The target is an archaeal NADH dehydrogenase.

Target sequence: MLNTIHRTHSPDMILLTGATGFIGSRVLQALSLKNLQVRCLARKQKTSDNPNITYMTGDALDRNSLVAATKGVDTVYYFIHMMGNQPKGEQKRFDVLDRTAIENMVEACKINGVKRIIHLTGMRNPNEKLSHHLKSRKEVEDIIRNSGIDYTIFRASVIIGRGGAAFDILDTVVKKFPVIPVLDWEDTQVQPIFIDDVIKYLVECLGKKETVNKCFDIGCSQVLTYKELIQQYAEELGLKRTFIRIPGSWHRISSMVLGKLSPVDPNVVYWLIESLQNNMVCELNDLNKIFGFEPVSFKESLRRSIIRNNALIR

Starting minibinder sequence: SEELDRFEREEERIHALMEDVIREYAEMTADEENPEQRFRDDMAMLEEFKQAIAAWFARERAAQ

Folding the sequences together gives this model.
């Protein structure tokens, strides 16, 4: 087998945004294993012992910092989102800030001739009235798609893994409550996906021309309801949980309760709870043909997440 | 038994949480234009939920 030389071209610089977040940190780890040159955008000065990883101080709301950060960059991983990550003292709602951030990035990318933007966003049914969170995600996607820059966009449903907001909320519900009110979201359909499979798509698409200027819905093969997610997770944990039907609007109360109990920012909880009524079922696609794998089942994703969590400190 | 002690601690934690939620809701002034009916409905929902939790723990204790 040949060294890395057989696959090397002129070094391509990757700009990775959100490098300390749930997705970005795992993408960074996977990219570093491939000897790729990665520049990480960070609000605070940071350093790395890996010679292939550099940090550049910048802020997506500061256009000039993005122009500096995209200089010499071939590909941008765009994982910036303002829900739960707003600058201290900022009063504008997350959707206004998200639009500003992606507009700044697109302008910077055009100035410096960036060739491709890779983005992960939320899955949604275009025929539904979208929550504020999903509407904001759609707007960012539309800006990328209409930018004139080549793109690859993955749309995920519930991502299963420690540190993901939706999974951490699910984990809190299952672990903290023996009785769970059945809400108007009980029949909402989703196709969850294990975090490792998400990372595989994001990293492997770099070498796949078939993914350029495409959007892909990613999810495991199972279509499940939120009630089924709770039931199956409780079963994997050996917990007895009871569902009860109590009429009424639970959005605000659920947000307050889960905001107090979960590690997730209460404002993030509020906006994600609103999204529980939006179906997240994959459109048909050629992912298996292009990537050569299928995501693991929901049960397997839970099992791997439990094992990984049990081994975390050791 | 350790199961009965665990059930008691879990029930106490959830009860304290519900009391915190009720207090926080009652202290809110941002929605002074909310109808009193909305407040009563939300408090009725929480009370029914608290009773369902208490009933669940009572059944689990009896099964020990």
């Amino acid at each position: 087998m040949l060294n890395t030389i057989h696959r090397t071209h002129s070094p391509d610089m990757i700009l990775l945004t959100g490098a300390t977040g749930f997705i970005g940190s795992r993408v960074l780890q996977a990219l570093s294993l491939k000897n790729l040159q990665v520049r990480c955008l960070a609000r605070k000065q940071k350093t790395s012992d890996n010679p292939n990883i550099t940090y550049m101080t910048g802020d997506a709301l500061d256009r000039n910092s993005l122009v500096a950060a995209t200089k010499g960059v071939d590909t941008v991983y765009y994982f910036i989102h303002m829900m739960g990550n707003q600058p201290k003292g900022e009063q504008k709602r997350f959707d206004v800030l998200d639009r500003t951030a992606i507009e700044n990035m697109v302008e910077a990318c055009k100035i410096n001739g960036v060739k491709r933007i890779i983005h992960l966003t939320g899955m949604r049914n275009p025929n539904e009235k979208l929550s504020h969170h999903l509407k904001s995600r759609k707007e960012v996607e539309d800006i990328i798609r209409n930018s004139g820059i080549d793109y690859t966009i993955f749309r995920a449903s519930v991502i299963i893994g420690r540190g993901g907001a939706a999974f951490d909320i699910l984990d809190t519900v299952v672990k903290k409550f023996p009785v769970i009110p059945v809400l108007d979201w009980e029949d909402t359909q989703v196709q969850p996906i294990f975090i490792d499979d998400v990372i595989k798509y994001l990293v492997e698409c770099l070498g796949k021309k078939e993914t350029v200027n495409k959007c892909f819905d990613i999810g495991c093969s199972q279509v499940l309801t939120y009630k089924e997610l709770i039931q199956q997770y409780a079963e994997e944990l050996g917990l007895k949980r009871t569902f009860i039907r109590i009429p009424g609007s639970w959005h605000r109360i659920s947000s307050m309760v889960l905001g107090k109990l979960s590690p997730v920012d209460p404002n993030v909880v509020y906006w994600l709870i609103e999204s529980l009524q939006n179906n997240m079922v994959c459109e048909l696609n050629d992912l298996n043909k292009i990537f050569g794998f299928e995501p693991v089942s929901f049960k397997e994703s839970l099992r791997r997440s439990i094992i990984r969590n049990n081994a975390l400190i050791r | 038994s350790e199961e009965l002690d665990r059930f008691e601690r879990e029930e106490e934690r959830i009860h304290a949480l519900m009391e915190d939620v009720i207090r926080e809701y009652a202290e809110m002034t941002a929605d002074e234009e909310n109808p009193e009916q909305r407040f009563r409905d939300d408090m009725a929902m929480l009370e029914e939920f608290k009773q369902a939790i208490a009933a669940w723990f009572a059944r689990e204790r009896a099964a020990q």

All structures and outcomes described here were computed, and remain predictions that no measurement has verified.

## Variant 1: F49Y

The first substitution was F to Y at position 49, in the binder's second helix, where the phenylalanine lay against target F177, V179, P181, I246 and W250. With this change, the binder was predicted to bind more strongly than the starting design, and it became the reference.

Y49 stayed against target V179, I246 and W250 and formed a hydrogen bond to the V179 backbone. The hydroxyl may have helped seat the ring in this pose while preserving its nonpolar bulk.

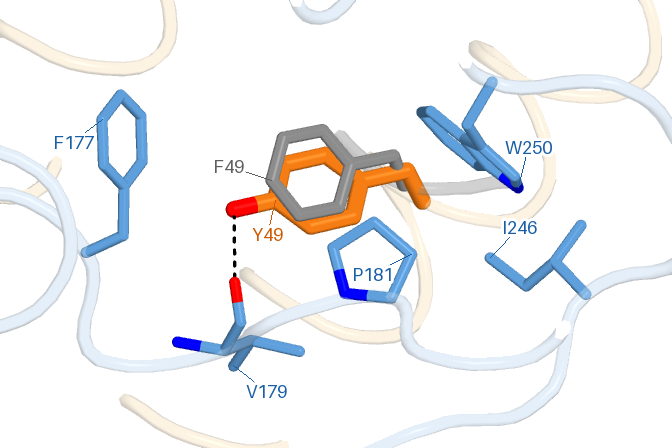
F49Y with the old side chain in gray, the new one in orange, and target F177, V179, P181, I246 and W250 in blue. Dashes in these pictures mark polar contacts in a single prediction; the text follows the consensus of the predictions, so the two can differ.

## Variant 2: L17F

In the first helix, L to F at position 17 replaced a leucine touching target F177, V257 and L261. This variant was expected to bind more weakly than the reference, so the leucine stayed.

F17 reached target V257 and L261 but not F177, and contacts shifted elsewhere along the helix. The larger, rigid ring probably fitted this hydrophobic patch less well.

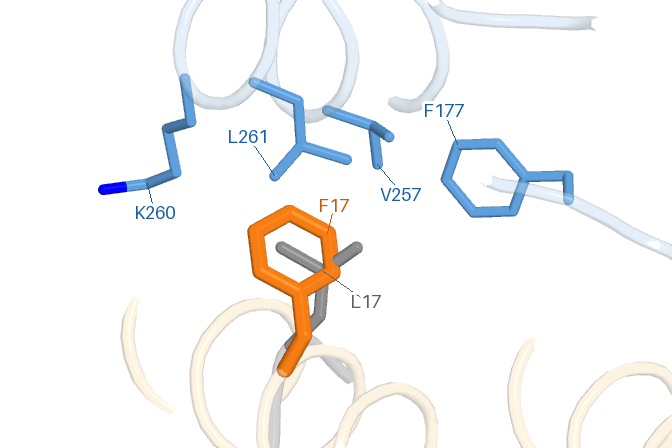
L17F beside target F177, V257, K260 and L261.

## Variant 3: Y25F

Y to F at position 25 removed the hydroxyl from a first-helix tyrosine that rested on target R252 and M256 and hydrogen-bonded to R252. The modelled interaction suffered, and the variant was dropped.

The ring kept both neighbors, but the hydrogen bond was gone, as was the one from binder R13 to the target K176 backbone. This suggested that a polar group facing R252 was useful.

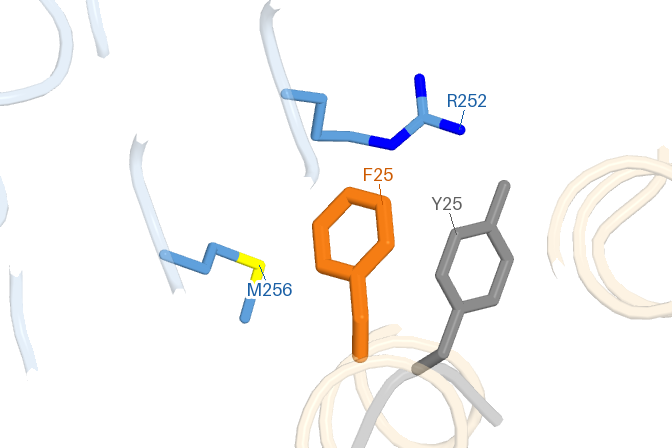
Y25F beside target R252 and M256.

## Variant 4: E11N and M28E

This variant combined E to N at position 11 with M to E at position 28, both in the first helix. Binder E11 had no stable target contact, while M28 touched target M256. The pair was predicted to be a large improvement and joined Y49 in the new reference.

The pose shifted. N11 hydrogen-bonded to the target K176 backbone and touched P178, while binder F7 settled against target K176, P178 and R241. E28 only grazed target R252 and M256, and binder R13 and I14 lost their contacts with K176 and P178, respectively. The new hold around the target's P178 loop plausibly explained the gain, although neither substitution was tested alone.

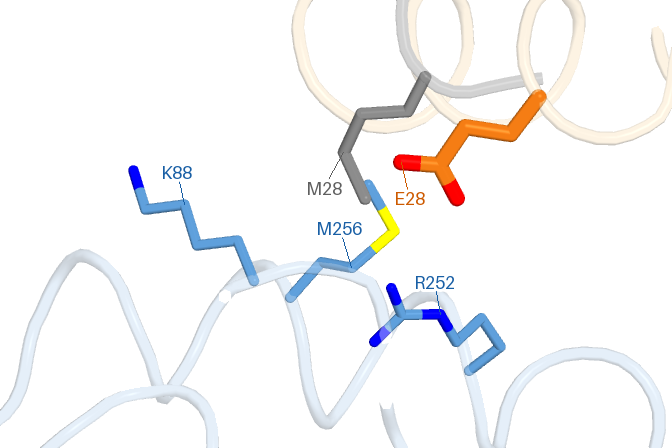
M28E with target K88, R252 and M256.

## Variant 5: Y25H and E60K

Next came Y to H at position 25 and E to K at position 60. Binder Y25 now lay against target R252, I253 and M256, and E60, late in the second helix, formed a salt bridge with target K240. The computed effect on binding was strongly unfavorable, and neither substitution was kept.

H25 touched only target M256, and K60 found no lasting partner. The pose moved, costing binder N11 its backbone hydrogen bond and F7 its contacts with target K176 and R241. Losing the R252 contact or placing a positive charge near K240 could each have contributed.

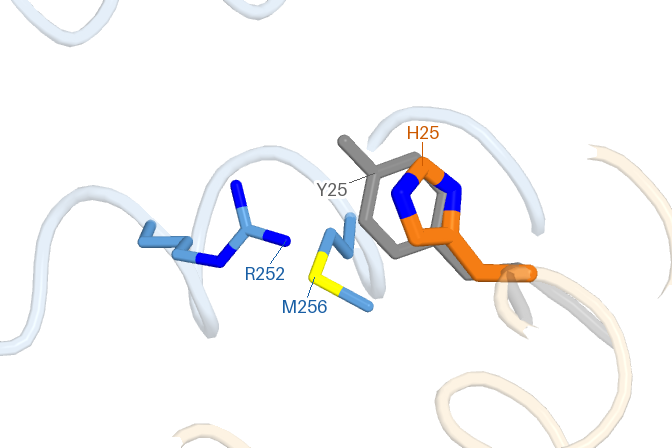
Y25H with target R252 and M256, the old binder superimposed on the new pose.

## Variant 6: M45I and E48A

The second helix received M to I at position 45 and E to A at position 48. M45 had contacted target I246, P247 and W250, while E48 merely brushed target I244. In the model, the variant bound about as strongly as the reference, which stood.

I45 retained target P247 and W250, and A48 made no stable contact. The lost contact with I246 apparently mattered little in this combination.

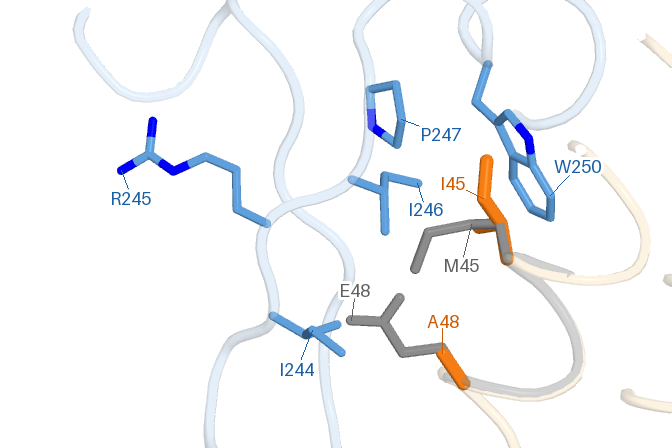
M45I and E48A with target I244, R245, I246, P247 and W250.

## Variant 7: E48Q

E to Q at position 48 neutralized that same glutamate near target I244. So altered, the binder was predicted to bind about as strongly as before, and E48 was retained.

Q48 had no persistent partner. As with alanine, the result suggested that this peripheral charge contributed little.

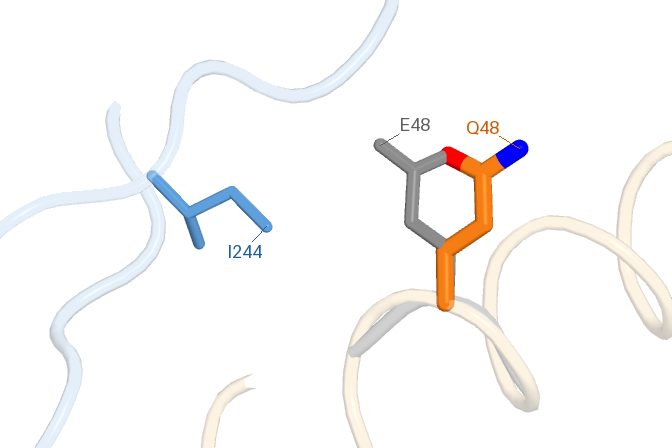
E48Q beside target I244.

## Variant 8: E10Q

E to Q at position 10 changed a first-helix residue that did not steadily engage the target. The variant was expected to bind about as tightly as the reference and was not adopted.

Q10 did not engage the target either, so there was presumably little to gain or lose.

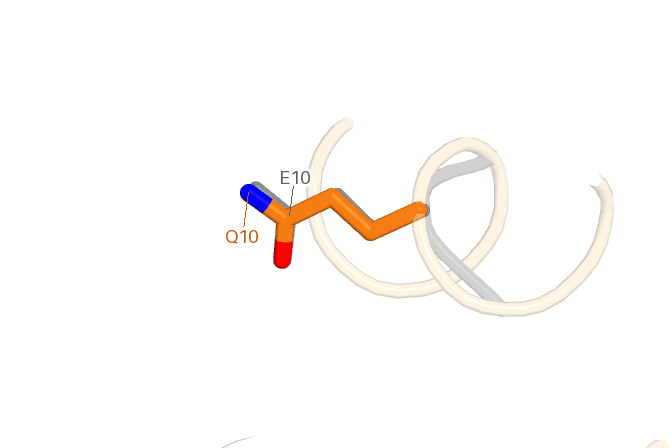
E10Q, with no target residue near enough to be drawn.

## Variant 9: D42N and E60A

D to N at position 42 was paired with E to A at position 60, both in the second helix. D42 hydrogen-bonded to target W250 and touched I253, while E60 formed the salt bridge to target K240. The predicted interaction was essentially unaffected, and the reference stayed.

N42 preserved the aspartate's contacts, but A60 lost the salt bridge. That bridge therefore looked dispensable, and its loss alone was unlikely to explain variant 5.

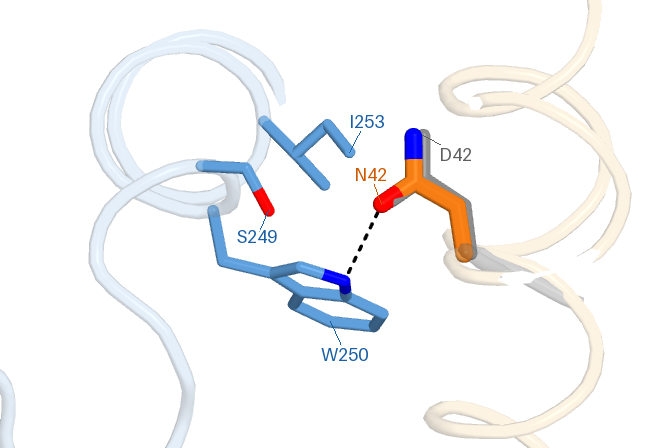
D42N with target S249, W250 and I253.

## Variant 10: F7E and Y49N

Two aromatics were replaced, F to E at position 7 and Y to N at position 49. F7 had rested on target K176, P178 and R241; Y49 had touched target V179, P181 and I244 and hydrogen-bonded to the V179 backbone. The pair was a large predicted setback and was discarded.

E7 formed a salt bridge with target R241, N49 scarcely reached target I244, and binder N11 lost its backbone hydrogen bond. The new charge pair probably could not repay the loss of so much nonpolar contact, though the cost could not be assigned to either position.

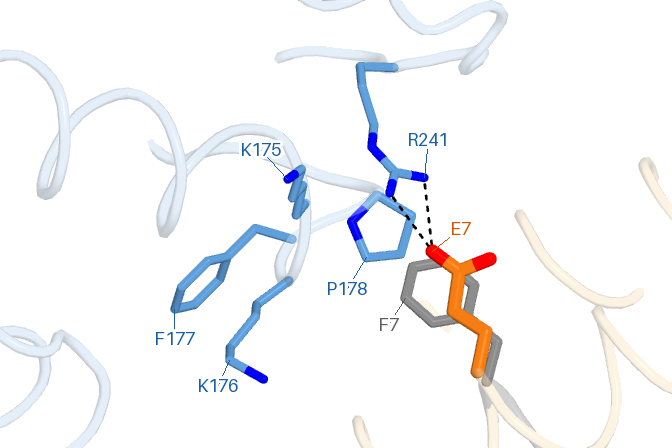
F7E with target K175, K176, F177, P178 and R241.

## Variant 11: D42N

D to N at position 42 was then made alone, at the aspartate contacting target W250 and I253. Its computed effect on binding was neutral, and D42 remained.

N42 again hydrogen-bonded to W250 and touched I253. Either side chain can accept a hydrogen bond from the indole NH, so the negative charge seemed unnecessary.

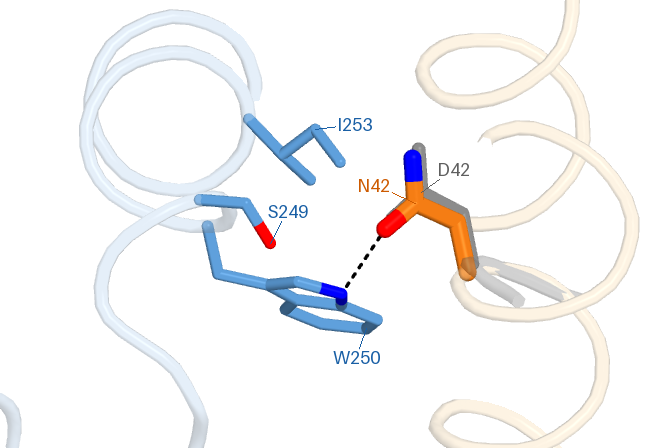
D42N beside target S249, W250 and I253.

## Variant 12: R59H

R to H at position 59 replaced an arginine late in the second helix that only skimmed target T242. Modelled binding was about as strong as that of the reference, which was kept.

H59 made no lasting target contact, consistent with a position at the margin of the interface.

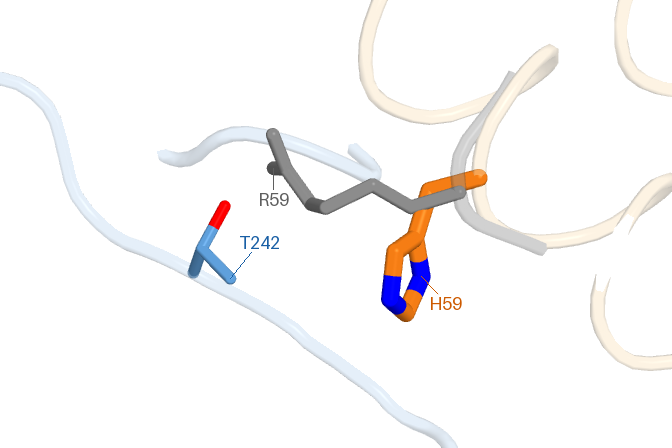
R59H beside target T242.

## Variant 13: W56M

W to M at position 56 removed a second-helix indole lying across target P178, V179 and K240. The resulting binder was predicted to bind less strongly, so the tryptophan stayed.

M56 reached only target P178, and the salt bridge from binder E60 to target K240 disappeared. Since that bridge had seemed dispensable, the loss of the broad ring surface was the likelier cause.

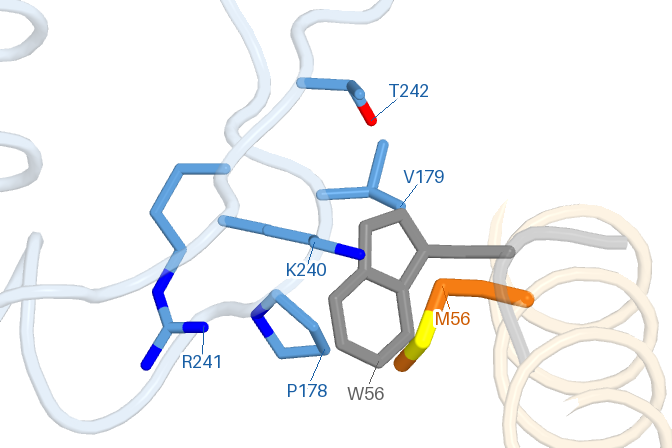
W56M with target P178, V179, K240, R241 and T242.

## Variant 14: Y25E

Y to E at position 25 put a carboxylate in place of the ring touching target R252, I253 and M256. Expected binding was about as tight as for the reference, and Y25 was retained.

E25 touched only target R252, but formed a salt bridge with it, while binder M18, V21 and E24 each gave up some contact. The bridge may have offset the lost packing. Phenylalanine and histidine, by comparison, had made no polar interaction with that arginine.

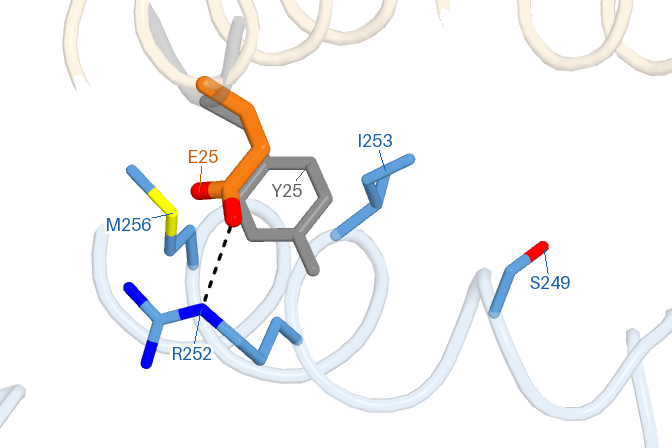
Y25E with target S249, R252, I253 and M256.

## Variant 15: Y49I

Y to I at position 49 replaced the tyrosine that contacted target V179, P181 and I244 and hydrogen-bonded to the V179 backbone. The modelled interaction was largely unchanged, and the reference stood.

I49 lay against target I244 and W250, and binder A52 came into contact with target V179. The hydrogen bond thus appeared unnecessary in this pose, provided that hydrophobic packing took its place.

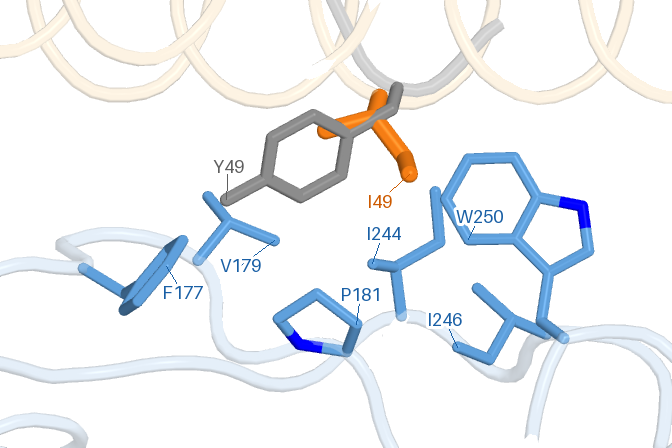
Y49I with target F177, V179, P181, I244, I246 and W250.

## The final design and what the target wants

The best design overall was variant 4, carrying F49Y, E11N and M28E, and it was predicted to bind far better than the start.

Final sequence: SEELDRFERENERIHALMEDVIREYAEETADEENPEQRFRDDMAMLEEYKQAIAAWFARERAAQ

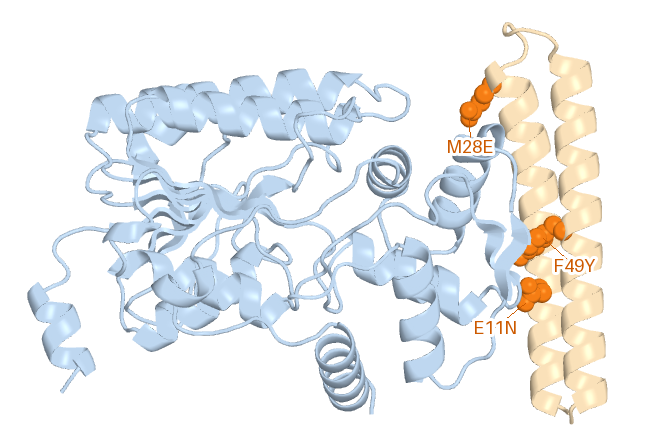
The whole final complex, with the target in pale blue, the binder in pale orange and the side chains that differ from the start as orange spheres.

The predictions favored a largely hydrophobic binder face covering target F177, P178 and V179 and the helix from W250 to L261. Around the P178 loop, they favored tryptophan at binder position 56, tyrosine or isoleucine at 49, and the arrangement in which F7 lay against the loop while N11 bonded to the K176 backbone, although positions 7 and 11 were never changed alone. Along the target helix, they preferred leucine at binder position 17 and a side chain able to engage R252, tyrosine or glutamate, at 25. Aspartate and asparagine served equally at 42.

Binder positions 10, 45, 48 and 59 tolerated the substitutions tried, and 60 tolerated alanine. The predictions argued against phenylalanine at 17 or 25, methionine at 56, H25 together with K60, and replacing both aromatics at 7 and 49 with smaller polar residues.